The target is a SpaA-like prealbumin fold domain-containing protein from Streptomyces.

Target sequence: MVLTAAAPALAAPPPAAAGSAKVVLRSTDLDTGAPLPGARFELWRETNDRAGLQSTGRGADERQHDRDCVTDAKGVCTVELLTGETYYALQVAAPAGYEWPDEASTGFDLGAAAARDGFVLNVPNRRPGTAYSGWIRVRKKDAKTGTPLHGAVFELWKETNGTTGLKTGGVDADQRVRPGCATDADGTCAFEGLADGGYFLVEKDVPEGYVMPKTPVTGPYRLDAASGRQLVLTVHNKRAEPIPLEEKGAAADEGTREGGRRARTERPGAPVE

Starting minibinder sequence: MKIYTLRVIKKEDGTPIDLEGTSIENLLQVGMDDEDGLKFTITSPDGFELTHSKEDLTFEIKEELRKLAKELKELIEKA

Folding the sequences together gives this model.
Amino acid sequence: MVLTAAAPALAAPPPAAAGSAKVVLRSTDLDTGAPLPGARFELWRETNDRAGLQSTGRGADERQHDRDCVTDAKGVCTVELLTGETYYALQVAAPAGYEWPDEASTGFDLGAAAARDGFVLNVPNRRPGTAYSGWIRVRKKDAKTGTPLHGAVFELWKETNGTTGLKTGGVDADQRVRPGCATDADGTCAFEGLADGGYFLVEKDVPEGYVMPKTPVTGPYRLDAASGRQLVLTVHNKRAEPIPLEEKGAAADEGTREGGRRARTERPGAPVE
Amino acid sequence: MKIYTLRVIKKEDGTPIDLEGTSIENLLQVGMDDEDGLKFTITSPDGFELTHSKEDLTFEIKEELRKLAKELKELIEKA
């Protein structure tokens, strides 16, 4: 009942639904980053509290909008979705000349900020016959002792925009090709099945008791015939230094623990490299 | 197969990042392009080293490093 002038606040903002966000689906060539017309997506909302998309049967998640989102000549298509929800973009057709995706759905959370800022989901596609024989192995070690460290987590991005450095946002962003790789008991994780190109390594987590680097991105690392399509990286972390005892003795006093003090540190006698 | 090693010493905390590969050209390019390093060292399979500071890494210095890397590669391939 918006008939009264007494409810102008409900009618005053632009007619975008409250908590609605513009979501741009971008389809790209995995190797080159080129925009791809003709990718077709269904949008689904998570409604059944089961992990992943359930698109058939009783208790399936909820399909959004009656029509597919089909990427245009700029490789994008746009939908509006309510914020505060989890969604899946289900790819139901590949662009002409591209392989059907190995994993057809991509999940994403649409936070409240997206109502103001929008949201971009990049979905890469592979050409048939592209060689994916490259690999990158990552080893994690204690900077002082050289001990292999389990539990470090890395993700891998591929350079696709021609500009220096890793760019993670916007329509010309580089592409995340692997979401996470945790080092095992030998301190190792591997990214296999990689096409030629330049790659960035991003340190997402460090082992317990270790300092997270302020600059967690390294690269680019090039895989091609000249490089042998294989790389072995060793990354080092410093153990956190112990917190001084006088600060512990005042731990019940909030100001003492927080008074300009940095993160707890452990002093392992780290070597100077 | 002949393996080269690049070591970059990070500005932030002095820790190394090491990269192994078969292409000295690839490793040199990584070392020169790294924005967060103080210096880098390339070690050949025979243990020869090519080290340079990241400070003032001009175009001319980069070209000289490429020439040195080519000479080292040729030496190693003849061994």

Every structure and outcome here is a computed prediction, and none comes from a binding measurement.

What happens with isoleucine in place of Glu20, on the binder's second strand?

Result: The design ranks far lower than the starting sequence, which stays the current lead. Glu20 forms a salt bridge with the target's Arg139, and it both rests against the target's Val232 and shares a backbone hydrogen bond with it. With isoleucine, the binder has no reliable placement on the target. A hydrocarbon side chain cannot pair with arginine's charge, which probably contributes to the drop.

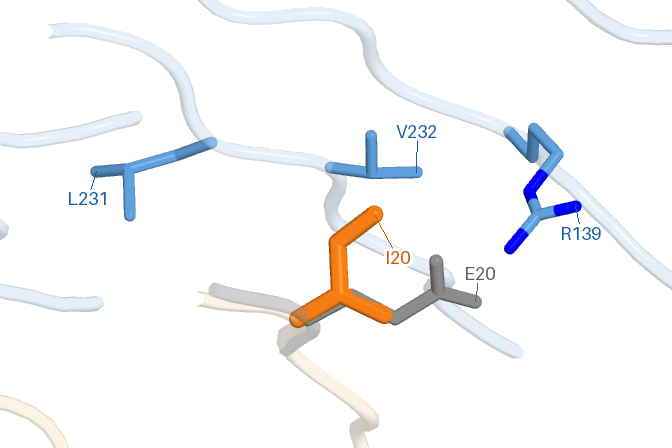
Isoleucine in place of Glu20, overlaid on the earlier pose near Arg139, Leu231 and Val232, with the old side chain gray, the new one orange and target residues blue. Only one of the repeated predictions is pictured each time, with dashes for its possible hydrogen bonds; only those that persist from model to model count as bonds in the text.

How does the binder fare with glutamate in place of Asp13, in the loop before its second strand?

Result: It underperforms the current lead in silico by a wide margin. Asp13 lies against the target's Lys238 and hydrogen-bonds to it through its own backbone, whereas glutamate only grazes that lysine. The binder's neighboring Glu12 also loses its packing against the target's Pro213 and its hydrogen bonds to the backbone of Lys214 and Thr215. Since the charge is unchanged, the extra side-chain length seems to unsettle the loop.

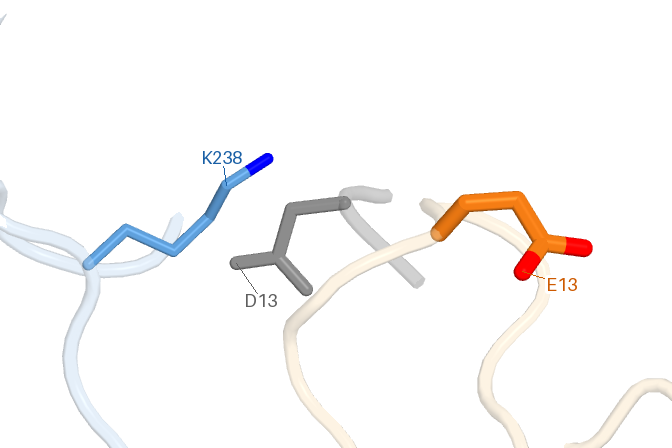
Glutamate in place of Asp13, with the target's Lys238.

What is the effect of histidine in place of Asp18, on the binder's second strand?

Result: This design falls far below the current lead. Asp18 pairs backbone to backbone with the target's Thr234, and the histidine variant yields no trustworthy model of the complex. Histidine could in principle make the same backbone bond, so that contact alone does not explain the loss.

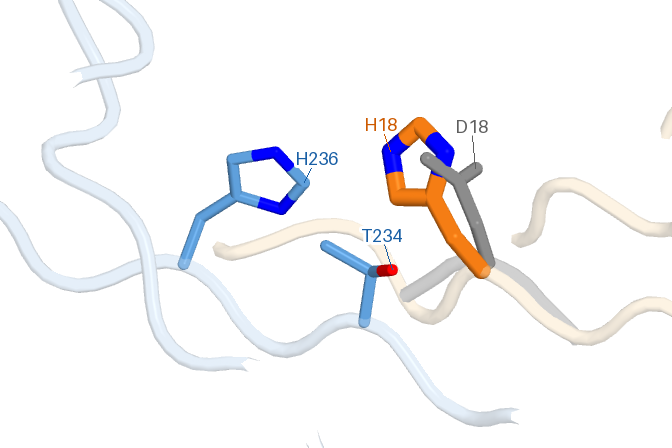
Histidine in place of Asp18, overlaid on the earlier pose beside the target's Thr234 and His236.

Where does a design with phenylalanine in place of the binder's Glu20 rank?

Result: It ranks much lower than the current lead. Where glutamate engages the target's Arg139 and Val232, phenylalanine leaves the binder's position uncertain. An aromatic ring can stack against arginine, but here that appears to be no substitute for a salt bridge.

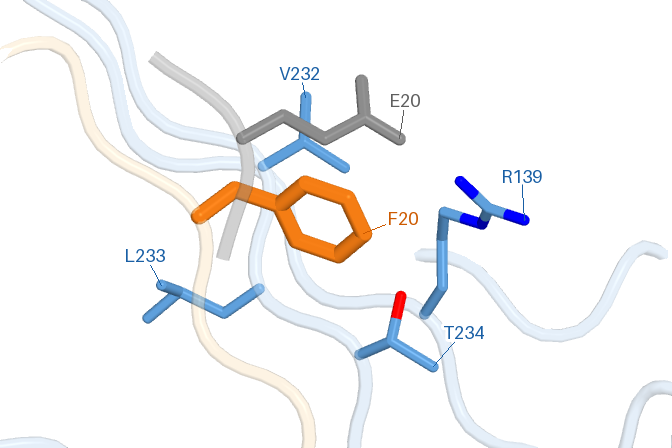
Phenylalanine in place of Glu20, with the target's Arg139, Val232, Leu233 and Thr234.

What does tyrosine in place of Thr15 do, early in the binder's second strand?

Result: The design underperforms the current lead in silico. Threonine rests against the target's Lys238. The larger tyrosine keeps that contact, reaches the target's Pro213, His236 and Asn237, and hydrogen-bonds to the Lys238 backbone. Elsewhere, binder Ile17 gains contact with target Val235, while binder Glu12 loses its packing against Pro213. The ring may compete with the Glu12 loop for room, offsetting what it adds.

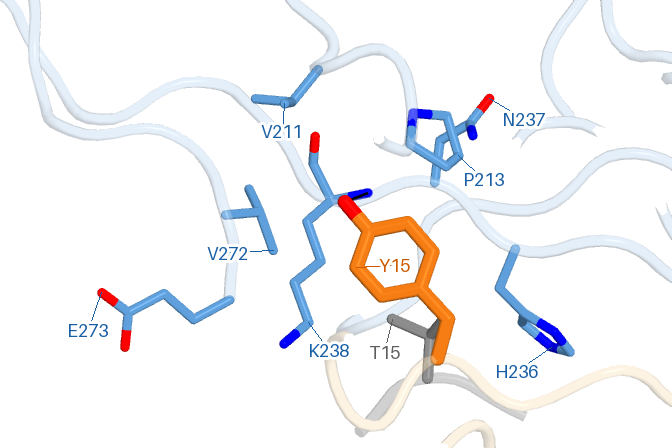
Tyrosine in place of Thr15, with target residues including Pro213, His236, Asn237 and Lys238.

How does histidine in place of the binder's Glu20 compare?

Result: The design ranks far lower, and the starting sequence remains the current lead. No dependable binding arrangement replaces the one in which glutamate meets the target's Arg139 and Val232. Histidine can form hydrogen bonds but lacks a negative charge, which suggests that polarity alone is not enough here.

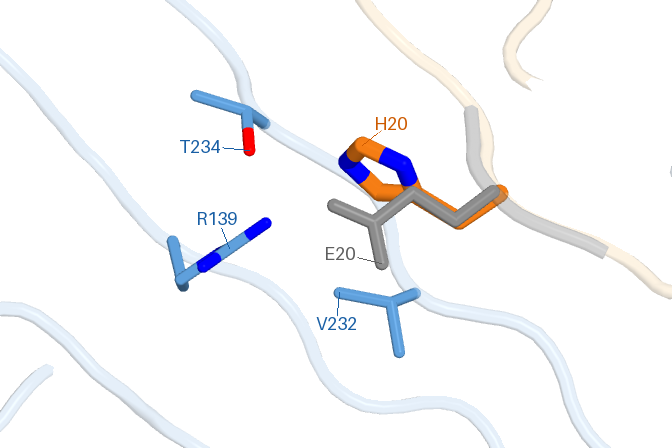
Histidine in place of Glu20, overlaid on the earlier pose near the target's Arg139, Val232 and Thr234.

What follows from leucine in place of the binder's Glu20?

Result: In silico, it heavily underperforms the current lead. Leucine might seem a match for the target's hydrophobic Val232, but it gives up the salt bridge to Arg139, and the binder cannot be placed with confidence. Aliphatic, aromatic and polar replacements all fare alike, pointing to the missing carboxylate as the likely common cause.

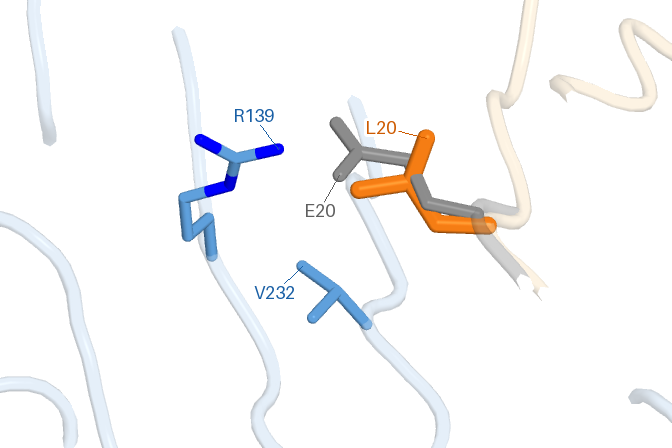
Leucine in place of Glu20, overlaid on the earlier pose beside the target's Arg139 and Val232.

What happens with alanine in place of Leu19, on the binder's second strand?

Result: The design ranks higher than the starting sequence and becomes the current lead. Leucine sits against the target's Tyr221, Leu231 and Leu233, whereas alanine only brushes Val232 and Leu233. The binder shifts on the target, and its Glu20 stops packing against Val232. Giving up hydrophobic contact is usually costly, so one reading is that leucine's bulk keeps the binder from a more favorable position.

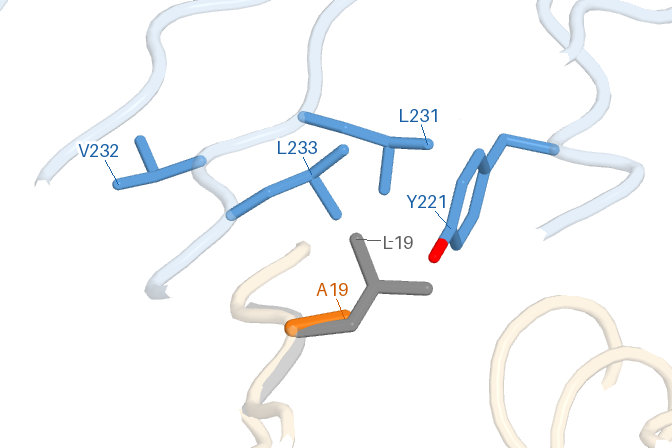
Alanine in place of Leu19, with the target's Tyr221, Leu231, Val232 and Leu233.

With Ala19 carried forward, what does asparagine in place of Met32 do in the binder's first helix?

Result: The mutation sends the design far below the current lead. Met32 has no consistent contact with the target, yet with asparagine the complex is no longer reliably predicted. Interface contacts do not explain this. Methionine may support the binder's own fold, a role poorly suited to a short, polar residue with little preference for helices.

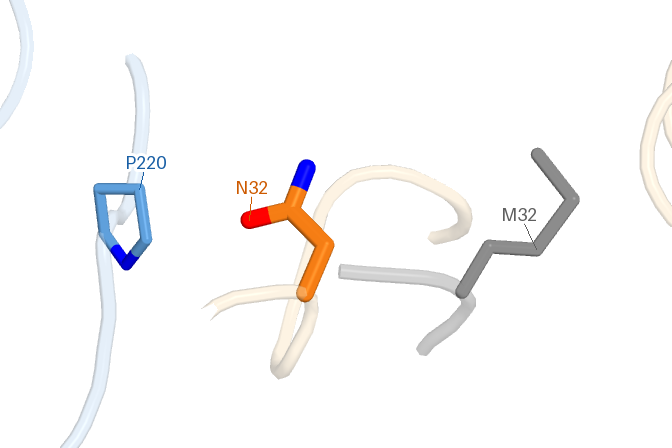
Asparagine in place of Met32, overlaid on the earlier pose with the target's Pro220.

How does the binder fare with asparagine in place of Asp36, in the loop after its first helix?

Result: It outperforms the current lead in silico, so Asn36 joins Ala19. Aspartate makes only glancing contact with the target's Thr215, and asparagine is similarly light against Thr215 and Val217. So small a difference does not readily account for the gain. A neutral amide may be easier to accommodate than a charge beside these uncharged residues.

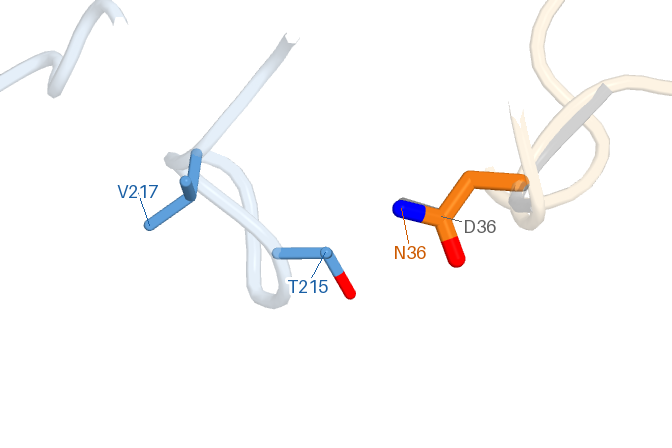
Asparagine in place of Asp36, with the target's Thr215 and Val217.

What is the effect of glutamate in place of Phe59, in the binder's second helix?

Result: The design ranks about level with the current lead, and the mutation is not kept. Neither side chain has a lasting contact with the target, although binder Ile17 loses its packing against target Val235. Distance from the interface probably explains why such a large chemical change matters so little.

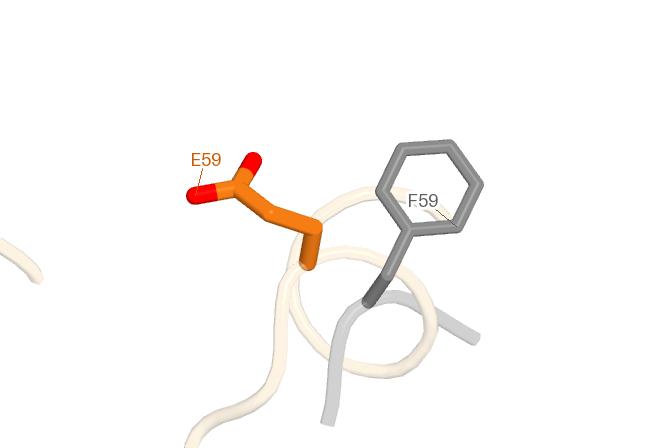
Glutamate in place of Phe59, with no target residue near enough to draw.

Where does a design with histidine in place of Lys10, on the binder's first strand, rank?

Result: It ranks lower than the current lead. Lysine skims the target's Pro213 and Thr215, while histidine skims Thr218 instead. Binder Glu35 gains a hydrogen bond to the backbone of target Gly165, but binder Glu12 loses its packing against Pro213 and its bond to the target's Lys214 backbone. The flexible, positively charged lysine may help hold Glu12 in position.

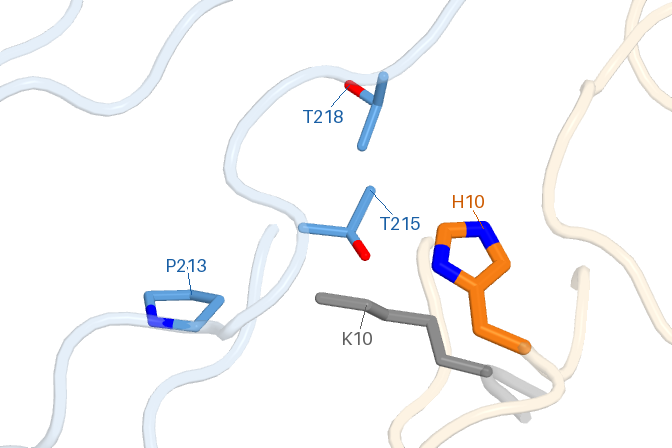
Histidine in place of Lys10, with the target's Pro213, Thr215 and Thr218.

What follows from alanine in place of Ile17, on the binder's second strand?

Result: This design greatly underperforms the current lead in silico. Isoleucine nestles against the target's Thr218 and Val235, and with alanine no convincing placement emerges. The branched side chain probably both fills space at the interface and favors the strand's extended shape, and a methyl group does little of either.

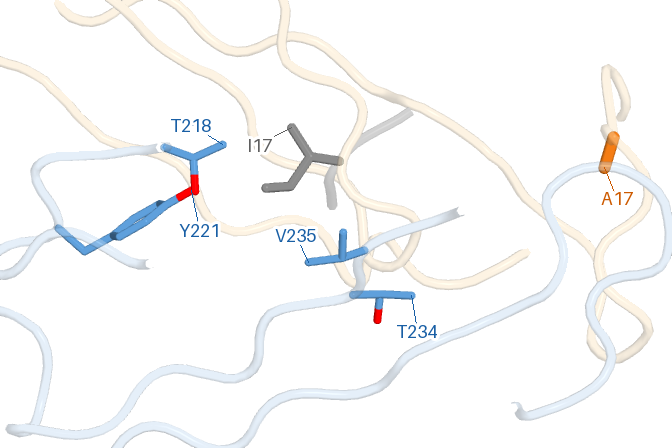
Alanine in place of Ile17, overlaid on the earlier pose near the target's Thr218, Tyr221, Thr234 and Val235.

How does alanine in place of Val30, in the binder's first helix, compare?

Result: The design ranks higher and takes over as the current lead, adding Ala30 to Ala19 and Asn36. Like valine, alanine lies against the target's Tyr221. Binder Ala19 now meets that tyrosine too, and binder Thr22 gains hydrogen bonds to the backbone of the target's Ala226 and Ser227, though binder Ile17 no longer packs against target Val235. The smaller, helix-favoring side chain plausibly lets this part of the binder settle closer.

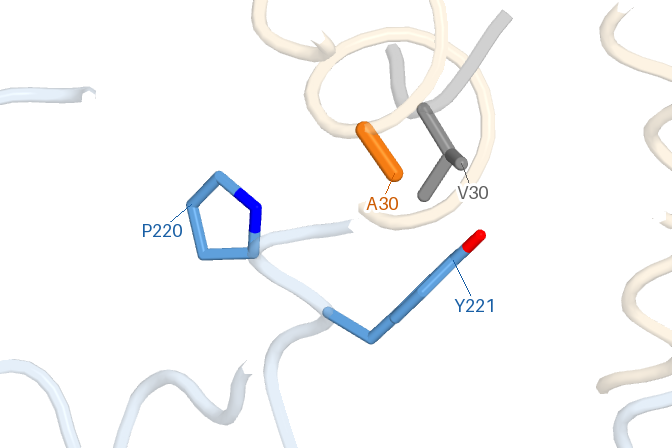
Alanine in place of Val30, with the target's Pro220 and Tyr221.

What does proline in place of Glu35 do, in the loop after the binder's first helix?

Result: The ranking is essentially unchanged, and the current lead keeps Glu35. Glutamate hydrogen-bonds to the target's Thr164 and the backbone of Gly165, whereas proline only grazes the target's Gly219. Binder Asp34 also loses its bond to the Gly219 backbone. These bonds may contribute little, or proline's rigidity may compensate for their loss.

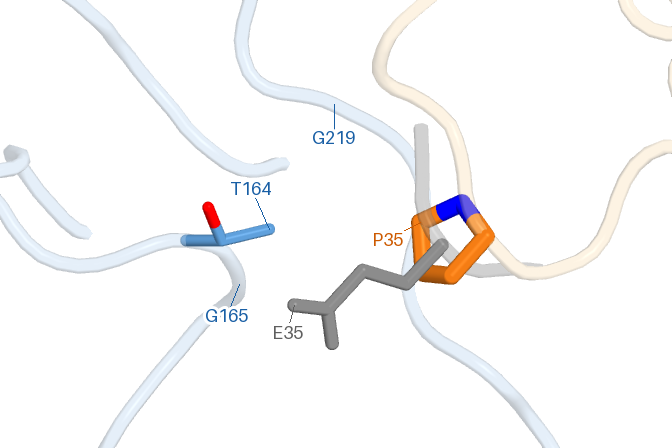
Proline in place of Glu35, with the target's Thr164, Gly165 and Gly219.

Which design ranks highest overall?

It combines alanine in place of Leu19, alanine in place of Val30 and asparagine in place of Asp36. It far outperforms the starting sequence in silico, and its interface is predicted with confidence.

Final sequence: MKIYTLRVIKKEDGTPIDAEGTSIENLLQAGMDDENGLKFTITSPDGFELTHSKEDLTFEIKEELRKLAKELKELIEKA

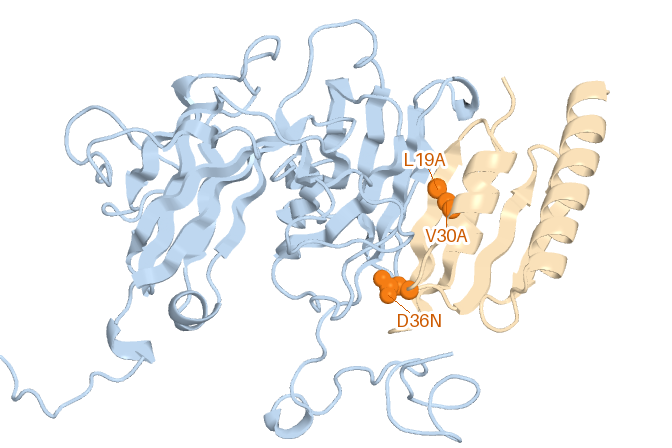
The whole final complex, with the target pale blue, the binder pale orange and the side chains that differ from the start as orange spheres.

What does this target want from a binder?

The predictions favor a binder strand that pairs with the target's own, through backbone bonds from binder Asp18 and Glu20 to target Thr234 and Val232, with binder Pro16 against target His236. Along that strand they favor glutamate at position 20 facing the target's Arg139, a substantial hydrophobic side chain at 17, and aspartate over histidine at 18. In the preceding loop, binder Glu12 holds the target's Pro213 to Thr215 stretch, and the short Asp13 sits against target Lys238.

Around the target's Tyr221, small side chains are preferred at binder positions 19 and 30. In that arrangement binder Thr22 and Ser23 meet target Ala226 and Ser227, and binder Asn26 meets target Arg222 and Asp224. Position 36 does better with a neutral asparagine, which in the final design hydrogen-bonds to the target's Val217 backbone.

The predictions argue against removing the charge at binder position 20, trimming Ile17, lengthening Asp13, or putting histidine at 10, tyrosine at 15 or asparagine at 32. They favor a well-seated strand and an undisturbed Glu12 loop over simply adding contacts.